The target was a regulator of ribonuclease activity B domain-containing protein from Paracoccaceae.

Target sequence: MELEELKAETAKFFAQLEAEGGLPAQAVAVFRFLPEGPDADWDAFSEAAEAGGFEVSWYEAEGDEPECLEVETPPGVPSAAWIWSWEEPLILLGALHGFAAEGWGIEGV

Starting antibody Fv, with VH and VL each numbered sequentially: VH: EVQLQESGPGLVQPSQSLSITCTVSGFTGPGVLVHWVRQSPGKGLEWLGVIINKRLTVYNAAFISRLSISKDNSKSQVFFKMNSLQTNDTAIYFCVRRYFINNEDVYWGQGTLVTVSA VL: DVLMTQTPLSLPVSLGDQASISCRSSQTLVEILGLVSLEWYLQKPGQSPKLLIYKISNRVSGVPDRFSGSGSGTDFTLKISRVEAADLGVYYCFQNNLSQSTFGGGTKLEIK

Predicted starting complex, target first:
């Protein structure tokens, strides 16, 4: 998938959240990452994201939910541009460590 | 030891497609990137795009409509395809292997000359 | 899209001279997660480009200390304190950004 396609998907999903109403004034974005294969470097990706100021949480597999990492941004005012400003570098960082981005959400602070 | 070899057609007619194969020896795990760069007599170096992994590519916006990069890790090969060539696409085409953890890990192929002429 | 404007296009020198090559970006180069690197390459005739400097000022192992890189924001400089014959060729700055990378136009370092 091309990076521009992912940008378009984020804009579309954010527009759906806007249409549903209730967006918080301040939020964090949380990005979910799955390993692409056995060579994925869980520790190195987590360390790189933490060095960039993100909060990283590991979740073991549970039911039909796979083992994953969640990467939480610093807080900001939610917008499609703000989401993409974090999503793009995180997608690239994840791919460099063998991880694929598998969705995101926002949480009010 | 990392070695890169581009294999291209040499001569291409206008409006046809260009296909180049880059054979990349050495480390192929996560974080190994292959960039494509061309050099024309009047324009110097132009970055064309990068394949980051099997699923993620980034293209120069000026070329995105006619450029495709893919790879086959089992053969240690990266494939470059550009459609609708014109005479101003005449250039030396390079593949460039990088490893993101080590900024000094940068290896250029020798380049392959592609001439677009009727 | 970030343009990289390189000056001068041609830099004639005598051996032993100091040389200075400028590279200017159209936007501030913002480092996020270590994914952006301002680099300098030398291409000698008949050869592929070779990396000299990465992350503005870091010399690649084996590059002589007469080469130095500096700069910040939009303005970057490569200096060669005493030019040797082996230094002749075309120098390129490169903004290594995985979302959109850009080369400067090149500077030919040549004998007067």
């Amino acid at each position: 998938m091309e990076l521009e396609e992912l940008k378009a998907e984020t804009a579309k999903f954010f527009a759906q959240l806007e249409a549903e109403g209730g967006l918080p004034a301040q939020a964090v974005a949380v990005f979910r990452f799955l390993p692409e294969g056995p060579d994925a470097d869980w520790d190195a990706f987590s360390e790189a994201a933490e060095a960039g100021g993100f909060e990283v949480s590991w979740y073991e597999a549970e039911g039909d939910e796979p083992e994953c990492l969640e990467v939480e941004t610093p807080p900001g005012v939610p917008s499609a541009a703000w989401i993409w400003s974090w999503e793009e570098p995180l997608i690239l960082l994840g791919a460099l460590h063998g991880f694929a981005a598998e969705g995101w959400g926002i949480e009010g602070v | 030891e990392v070695q890169l070899q581009e294999s291209g057609p040499g001569l291409v007619q206008p409006s046809q497609s260009l296909s180049i194969t880059c054979t990349v020896s050495g480390f192929t795990g996560p974080g190994v990137l292959v960039h494509w760069v061309r050099q024309s007599p009047g324009k110097g170096l132009e970055w064309l795009g990068v394949i980051i992994n099997k699923r993620l590519t980034v293209y120069n916006a000026a070329f995105i409509s006619r450029l495709s990069i893919s790879k086959d890790n089992s053969k240690s090969q990266v494939f470059f395809k550009m459609n609708s060539l014109q005479t101003n696409d005449t250039a030396i085409y390079f593949c460039v292997r990088r490893y993101f953890i080590n900024n000094e890990d940068v290896y250029w192929g020798q380049g392959t000359l592609v001439t677009v002429s009727a | 899209d970030v343009l990289m404007t390189q000056t001068p296009l041609s830099l004639p020198v005598s051996l032993g001279d100091q040389a200075s090559i400028s590279c200017r970006s159209s936007q501030t180069l913002v480092e996020i997660l270590g994914l952006v690197s301002l680099e300098w390459y030398l291409q000698k005739p008949g050869q592929s480009p070779k990396l000299l400097i990465y992350k503005i000022s870091n010399r690649v192992s084996g590059v002589p200390d007469r080469f130095s890189g500096s700069g910040s924001g939009t303005d970057f400089t490569l200096k060669i304190s005493r030019v040797e014959a082996a230094d002749l060729g075309v120098y390129y700055c490169f903004q290594n950004n995985l979302s959109q990378s850009t080369f400067g136009g090149g500077t030919k370092l040549e004998i007067k």

All structures and binding outcomes here are predictions, with no experimental affinity measurements behind them.

## Candidate 1

The starting design received phenylalanine in place of VH Tyr59 (CDR-H2) and isoleucine in place of VL Leu35 (CDR-L1). The predicted effect was neutral, and the start remained the running best. VH Phe59 still lay against target Glu2, adding a backbone hydrogen bond, while VL Ile35 traded packing on target Pro89 for glancing contacts.

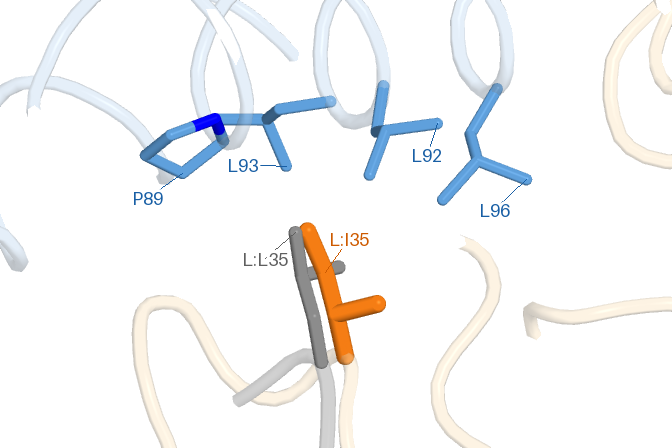
VL Leu35 (gray) swapped for isoleucine (orange), with target Pro89, Leu92, Leu93 and Leu96 (blue). Dashes in these pictures mark polar contacts in a single prediction; the discussion ignores those that don't recur across predictions.

## Candidate 2

With leucine in place of VH Thr28 (CDR-H1) and valine in place of VH Ile52 (CDR-H2), binding was less likely, by the model. Neither residue at VH 28 held a steady contact, and valine kept isoleucine's packing on target Ala95 and Leu96. The contacts left the decline unexplained.

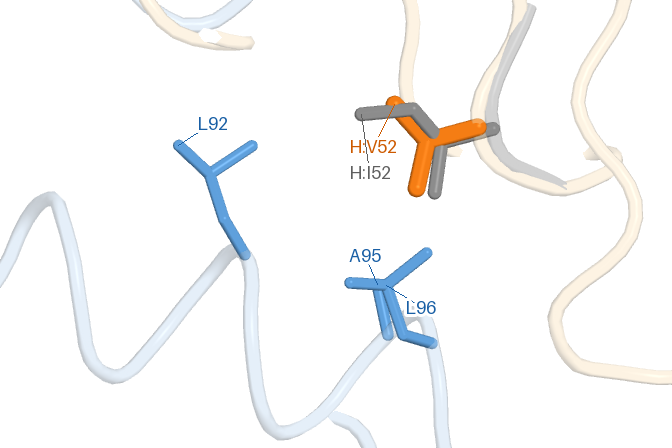
VH Ile52 swapped for valine, with target Leu92, Ala95 and Leu96.

## Candidate 3

Leucine in place of VH Pro30 (CDR-H1) and tyrosine in place of VH Phe100 (CDR-H3) had a positive predicted effect, giving a new running best. VH Leu30 kept only His97 of proline's target partners, dropping Asp39 and Gly98. VH Tyr100 retained the ring's packing on target Leu96 and His97, reached Leu93 and hydrogen-bonded to His97. That broader contact may have helped, though neither swap was tested alone.

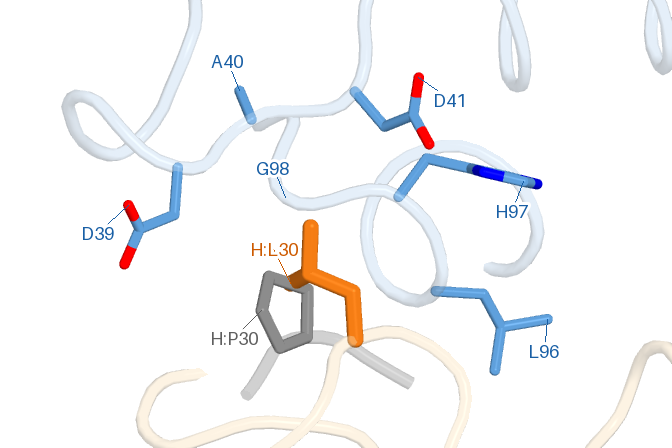
VH Pro30 swapped for leucine, with target Asp39, His97 and Gly98.

## Candidate 4

Next came tyrosine in place of both VH Ile101 (CDR-H3) and VL Asn96 (CDR-L3). This candidate was more likely to bind, by the model, and became the running best. Where isoleucine had made no steady contact, VH Tyr101 packed against and hydrogen-bonded to target His97, while VH Tyr100 lost its bond there. A ring with a hydroxyl plausibly suits histidine, which is both aromatic and polar. VL 96 had no steady contact either way, but could have contributed indirectly.

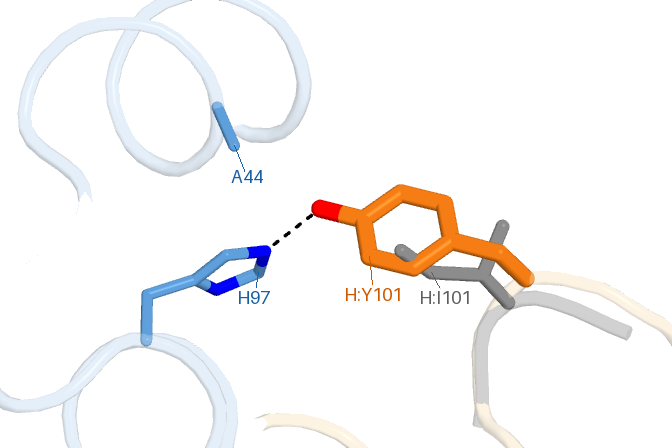
VH Ile101 swapped for tyrosine, with target Ala44 and His97.

## Candidate 5

The predicted effect of lysine in place of VH Leu30 and tryptophan in place of VH Tyr59 was negative. Lysine kept target His97 but exchanged packing on Ala40 for a hydrogen bond to the Asp39 backbone. Tryptophan, like tyrosine, only grazed target Glu2. Perhaps more costly, VH Gly31 lost its backbone hydrogen bond to target Leu96, and VH Tyr100 left target His97.

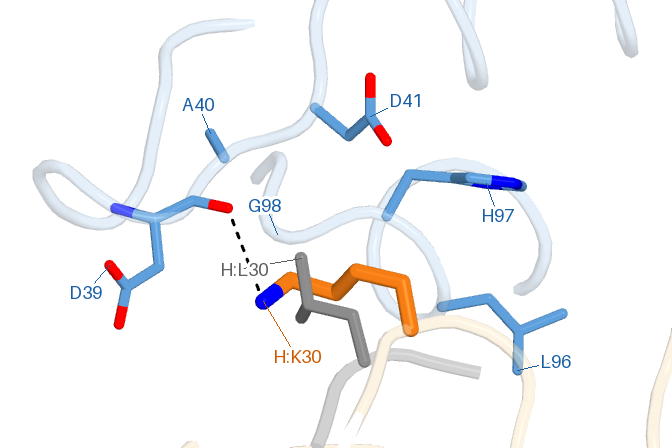
VH Leu30 swapped for lysine, with target Asp39, Ala40 and His97.

## Candidate 6

Methionine in place of VL Ile32 and tyrosine in place of VL Leu35, both in CDR-L1, made binding far less likely, by the model. Methionine preserved the contacts with target Trp86 and Pro89. Tyrosine only brushed target Pro89 and Leu92, where leucine had packed, suggesting a poorer fit to this nonpolar surface.

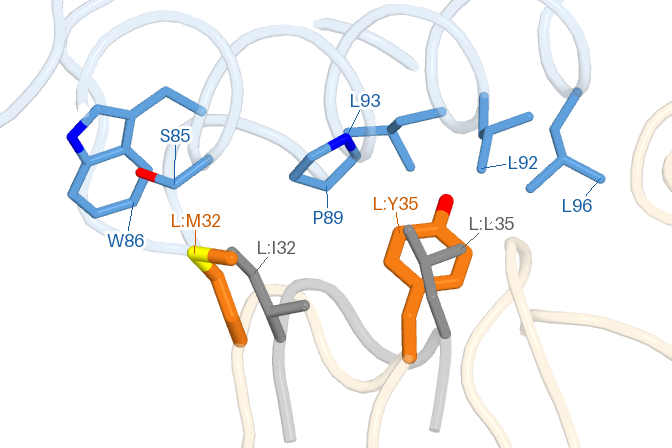
VL Ile32 swapped for methionine and VL Leu35 for tyrosine, with target Trp86, Pro89 and Leu92.

## Candidate 7

CDR-H2 received valine in place of VH Ile52, serine in place of VH Asn53 and alanine in place of VH Thr57. The predicted effect was positive, and all three were carried forward in the running best. Valine kept target Ala95 and Leu96. Serine rested against target Ala95, giving up asparagine's hydrogen bonds to that backbone and to Glu36, and alanine lost a faint touch on target Glu2. The contacts did not explain the gain. Since valine also appeared in candidate 2, its own contribution remained uncertain.

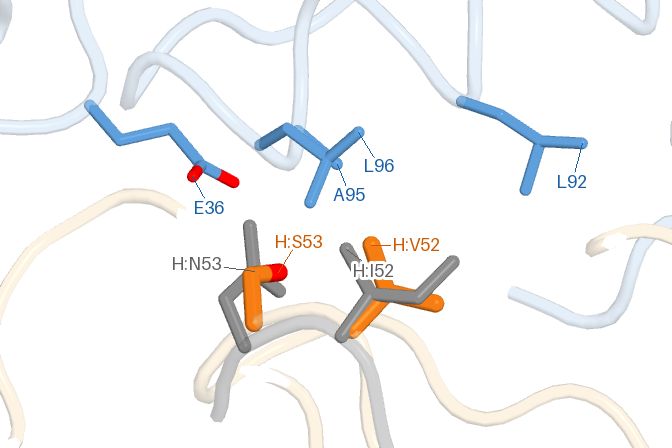
VH Ile52 swapped for valine and VH Asn53 for serine, with target Glu36, Ala95 and Leu96.

## Candidate 8

Threonine in place of VH Ser53 and arginine in place of VH Tyr101 had a strongly negative predicted effect. Threonine stayed on target Ala95, but VH Val52 and VH Leu56 lost it. Arginine gave up tyrosine's hold on target His97 for a salt bridge with Asp41, which apparently could not offset the losses.

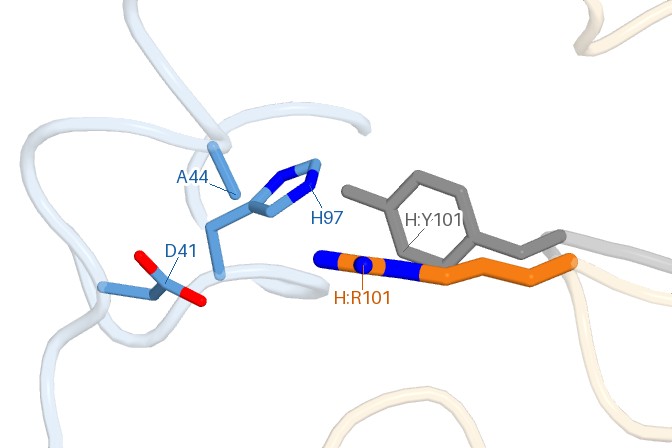
VH Tyr101 swapped for arginine, with target Asp41, Ala44 and His97.

## Candidate 9

With isoleucine in place of VH Tyr100 and threonine in place of VL Leu35, the candidate was much less likely to bind, by the model. Isoleucine kept target Leu96 but lost Leu93 and His97, and threonine no longer held target Pro89. Both smaller side chains probably left hydrophobic surface uncovered.

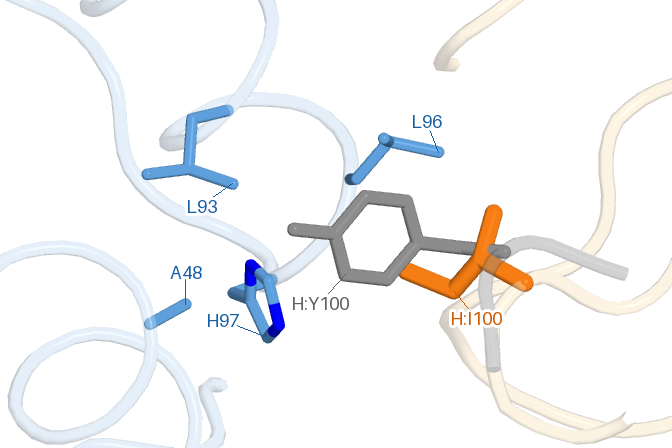
VH Tyr100 swapped for isoleucine, with target Leu93, Leu96 and His97.

## Candidate 10

This candidate carried aspartate in place of VH Tyr100, phenylalanine in place of VH Tyr101 and valine in place of VL Ile32. The predicted effect was sharply negative. Aspartate, a charge likely ill suited to a leucine patch, only skimmed target Leu96. Phenylalanine, lacking the hydroxyl, sat on target Leu96 instead of His97, so both tyrosines' contacts with the histidine were gone. Valine kept target Pro89 but lost Trp86.

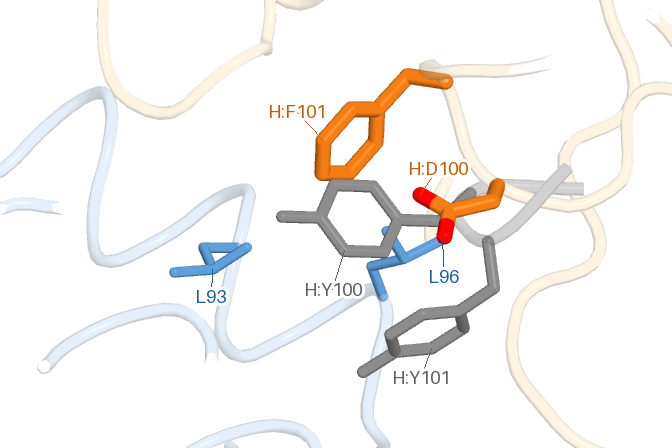
VH Tyr100 swapped for aspartate and VH Tyr101 for phenylalanine, with target Leu93 and Leu96 and the old binder overlaid on the new pose.

## Candidate 11

Asparagine in place of VH Arg55 (CDR-H2) and phenylalanine in place of VL Ile32 left binding about as likely, by the model, and the running best stood. The salt bridge to target Glu36 became a hydrogen bond, while phenylalanine added target Phe54 to Trp86 and Pro89. Either both swaps were tolerated or their effects cancelled.

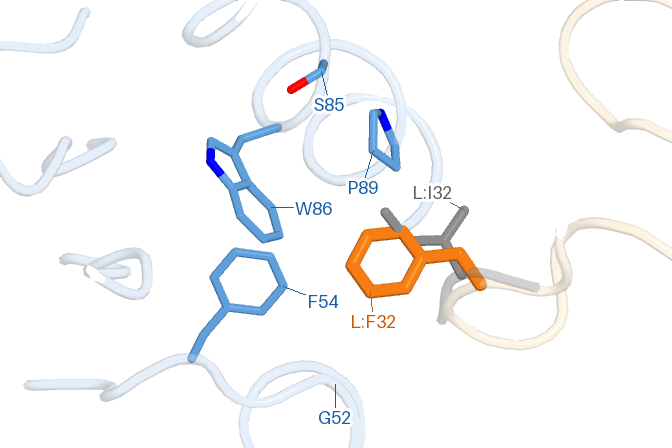
VL Ile32 swapped for phenylalanine, with target Phe54, Trp86 and Pro89.

## Candidate 12

For valine in place of VH Ser53 and alanine in place of VH Leu56, the predicted effect was large and negative. Both positions lost target Ala95 and found no steady replacement, and VL Leu98 lost target Leu96. Alanine was probably too short. As threonine at VH 53 had also accompanied a steep decline, branching there may fit poorly.

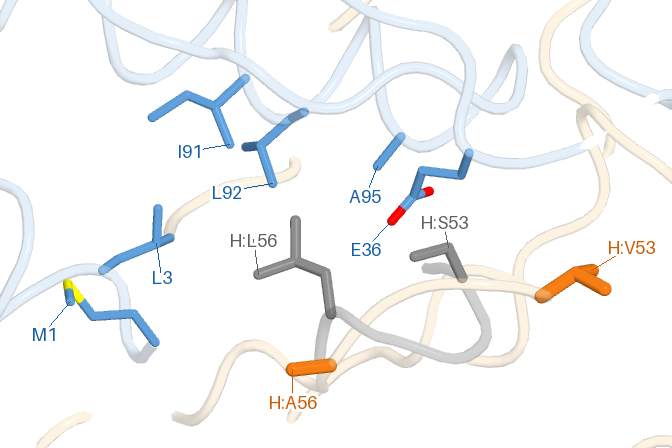
VH Ser53 swapped for valine and VH Leu56 for alanine, with target Ile91, Leu92 and Ala95.

## Candidate 13

Binding became far less likely, by the model, with phenylalanine in place of VH Leu33 (CDR-H1) and arginine in place of VL Leu35. Phenylalanine kept target Leu96, but arginine lost target Pro89 and found no partner. VH Tyr100 also left target His97. Either the bulkier ring or a charge beside nonpolar surface could have disturbed the fit.

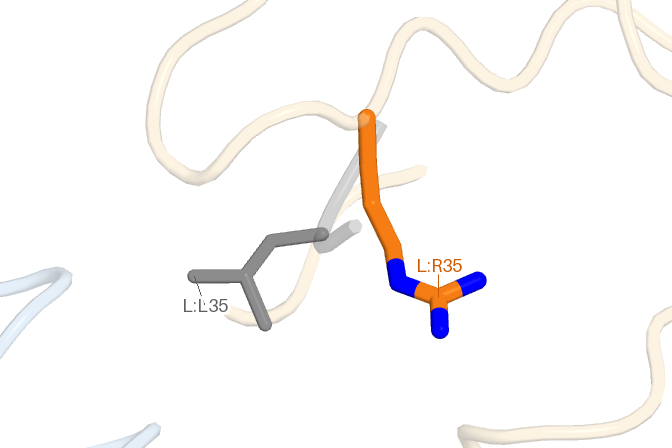
VL Leu35 swapped for arginine, with the old binder overlaid on the new pose and no target residue near enough to draw.

## Candidate 14

Valine in place of VH Gly31 (CDR-H1), valine in place of VL Ile32 and isoleucine in place of VL Leu35 had a strongly negative predicted effect. No reliable binding arrangement emerged, so the new contacts could not be read. Glycine had hydrogen-bonded to target Leu96, backbone to backbone, an approach that a branched side chain might obstruct. The VL swaps, at positions that had covered target Trp86 and Pro89, could also have contributed.

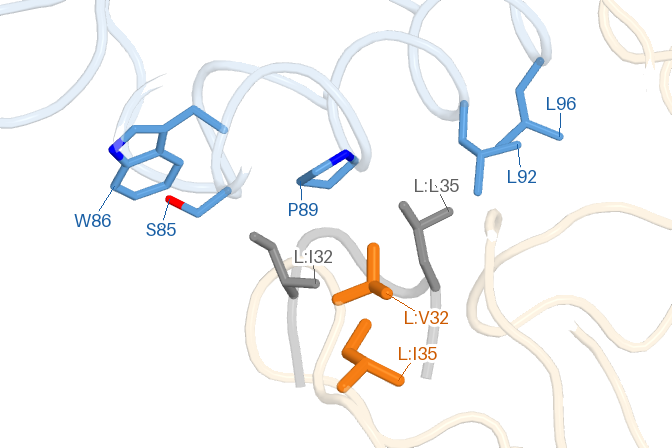
VL Ile32 swapped for valine and VL Leu35 for isoleucine, with target Trp86, Pro89 and Leu92.

## Candidate 15

Given aspartate in place of VH Gly31 and phenylalanine in place of VL Leu35, the design was less likely to bind, by the model. Phenylalanine extended leucine's contact with target Pro89 to Leu92, Leu93 and Leu96. Aspartate, however, lost the backbone hydrogen bond and merely grazed target Leu96, again suggesting that VH 31 suited glycine.

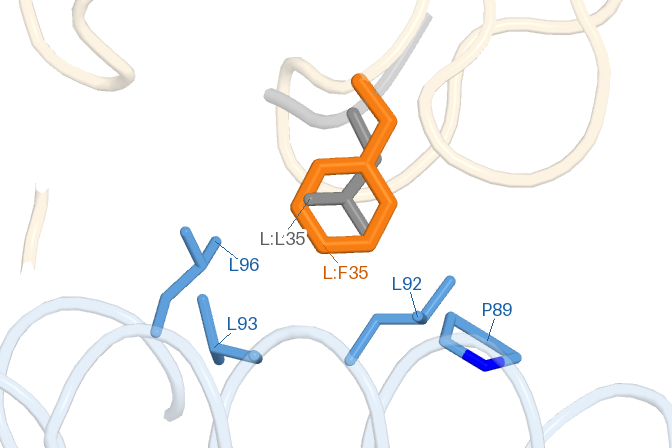
VL Leu35 swapped for phenylalanine, with target Pro89, Leu92, Leu93 and Leu96.

## Candidate 16

Lysine in place of VL Leu33 (CDR-L1) and threonine in place of VL Ser99 (CDR-L3) produced a steeply negative predicted effect. Leucine had nestled among target Phe54, Pro89, Leu90 and Leu93, whereas lysine only brushed target Gly52, probably because its charge was unwelcome in that hydrophobic cluster. Threonine kept target Glu88 and added Pro89.

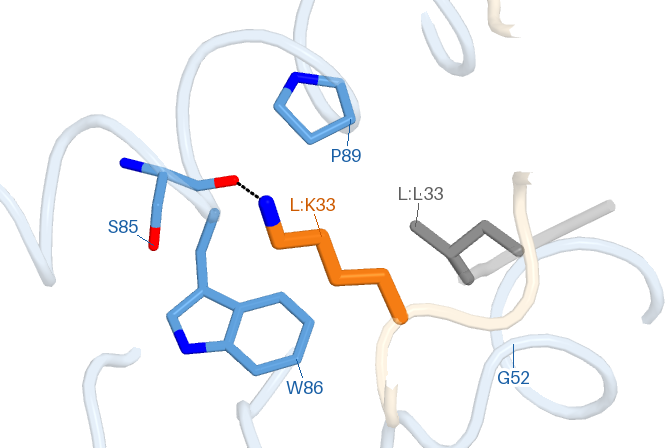
VL Leu33 swapped for lysine, with target Gly52, Trp86 and Pro89 and the old binder overlaid on the new pose.

## What the predictions favored

Candidate 7 was the overall best, with a confidently modelled interface, and was far more likely to bind than the start, by the model. It carried VH Leu30, Val52, Ser53, Ala57, Tyr100 and Tyr101, plus VL Tyr96.

Final sequence: VH: EVQLQESGPGLVQPSQSLSITCTVSGFTGLGVLVHWVRQSPGKGLEWLGVIVSKRLAVYNAAFISRLSISKDNSKSQVFFKMNSLQTNDTAIYFCVRRYYYNNEDVYWGQGTLVTVSA VL: DVLMTQTPLSLPVSLGDQASISCRSSQTLVEILGLVSLEWYLQKPGQSPKLLIYKISNRVSGVPDRFSGSGSGTDFTLKISRVEAADLGVYYCFQYNLSQSTFGGGTKLEIK

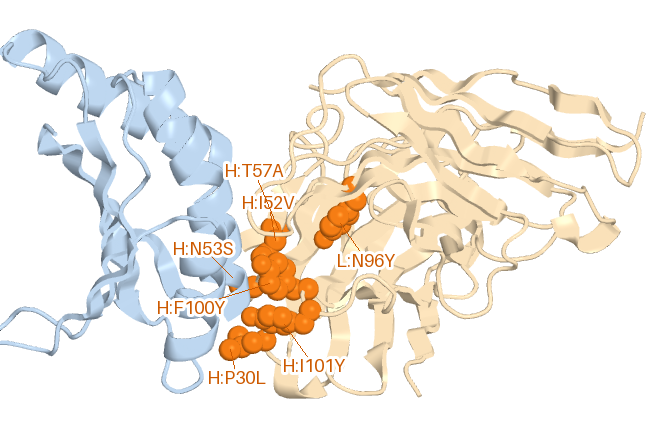
The final complex, with the target pale blue, the binder pale orange and side chains that differ from the start as orange spheres.

Because swaps always came in groups, preferences at single positions remained inferences. The predictions favored hydrophobic cover of the target helix from Trp86 to His97. Around target Pro89, that meant leucine at VL 33 and substantial nonpolar side chains at VL 32 and VL 35. Target Ala95 and Leu96 were best served by glycine at VH 31, a small serine at VH 53 and aliphatic packing from VH Leu33, VH Val52, VH Leu56 and VL Leu98. Tyrosines at VH 100 and VH 101 were favored against target His97, with the first also covering Leu93 and Leu96.

The predictions argued against charges facing this hydrophobic surface, a side chain at VH 31, branching at VH 53, and shortening VH 56 or VH 100. Salt bridges to target Glu36 or Asp41 appeared to matter less than keeping the helix covered.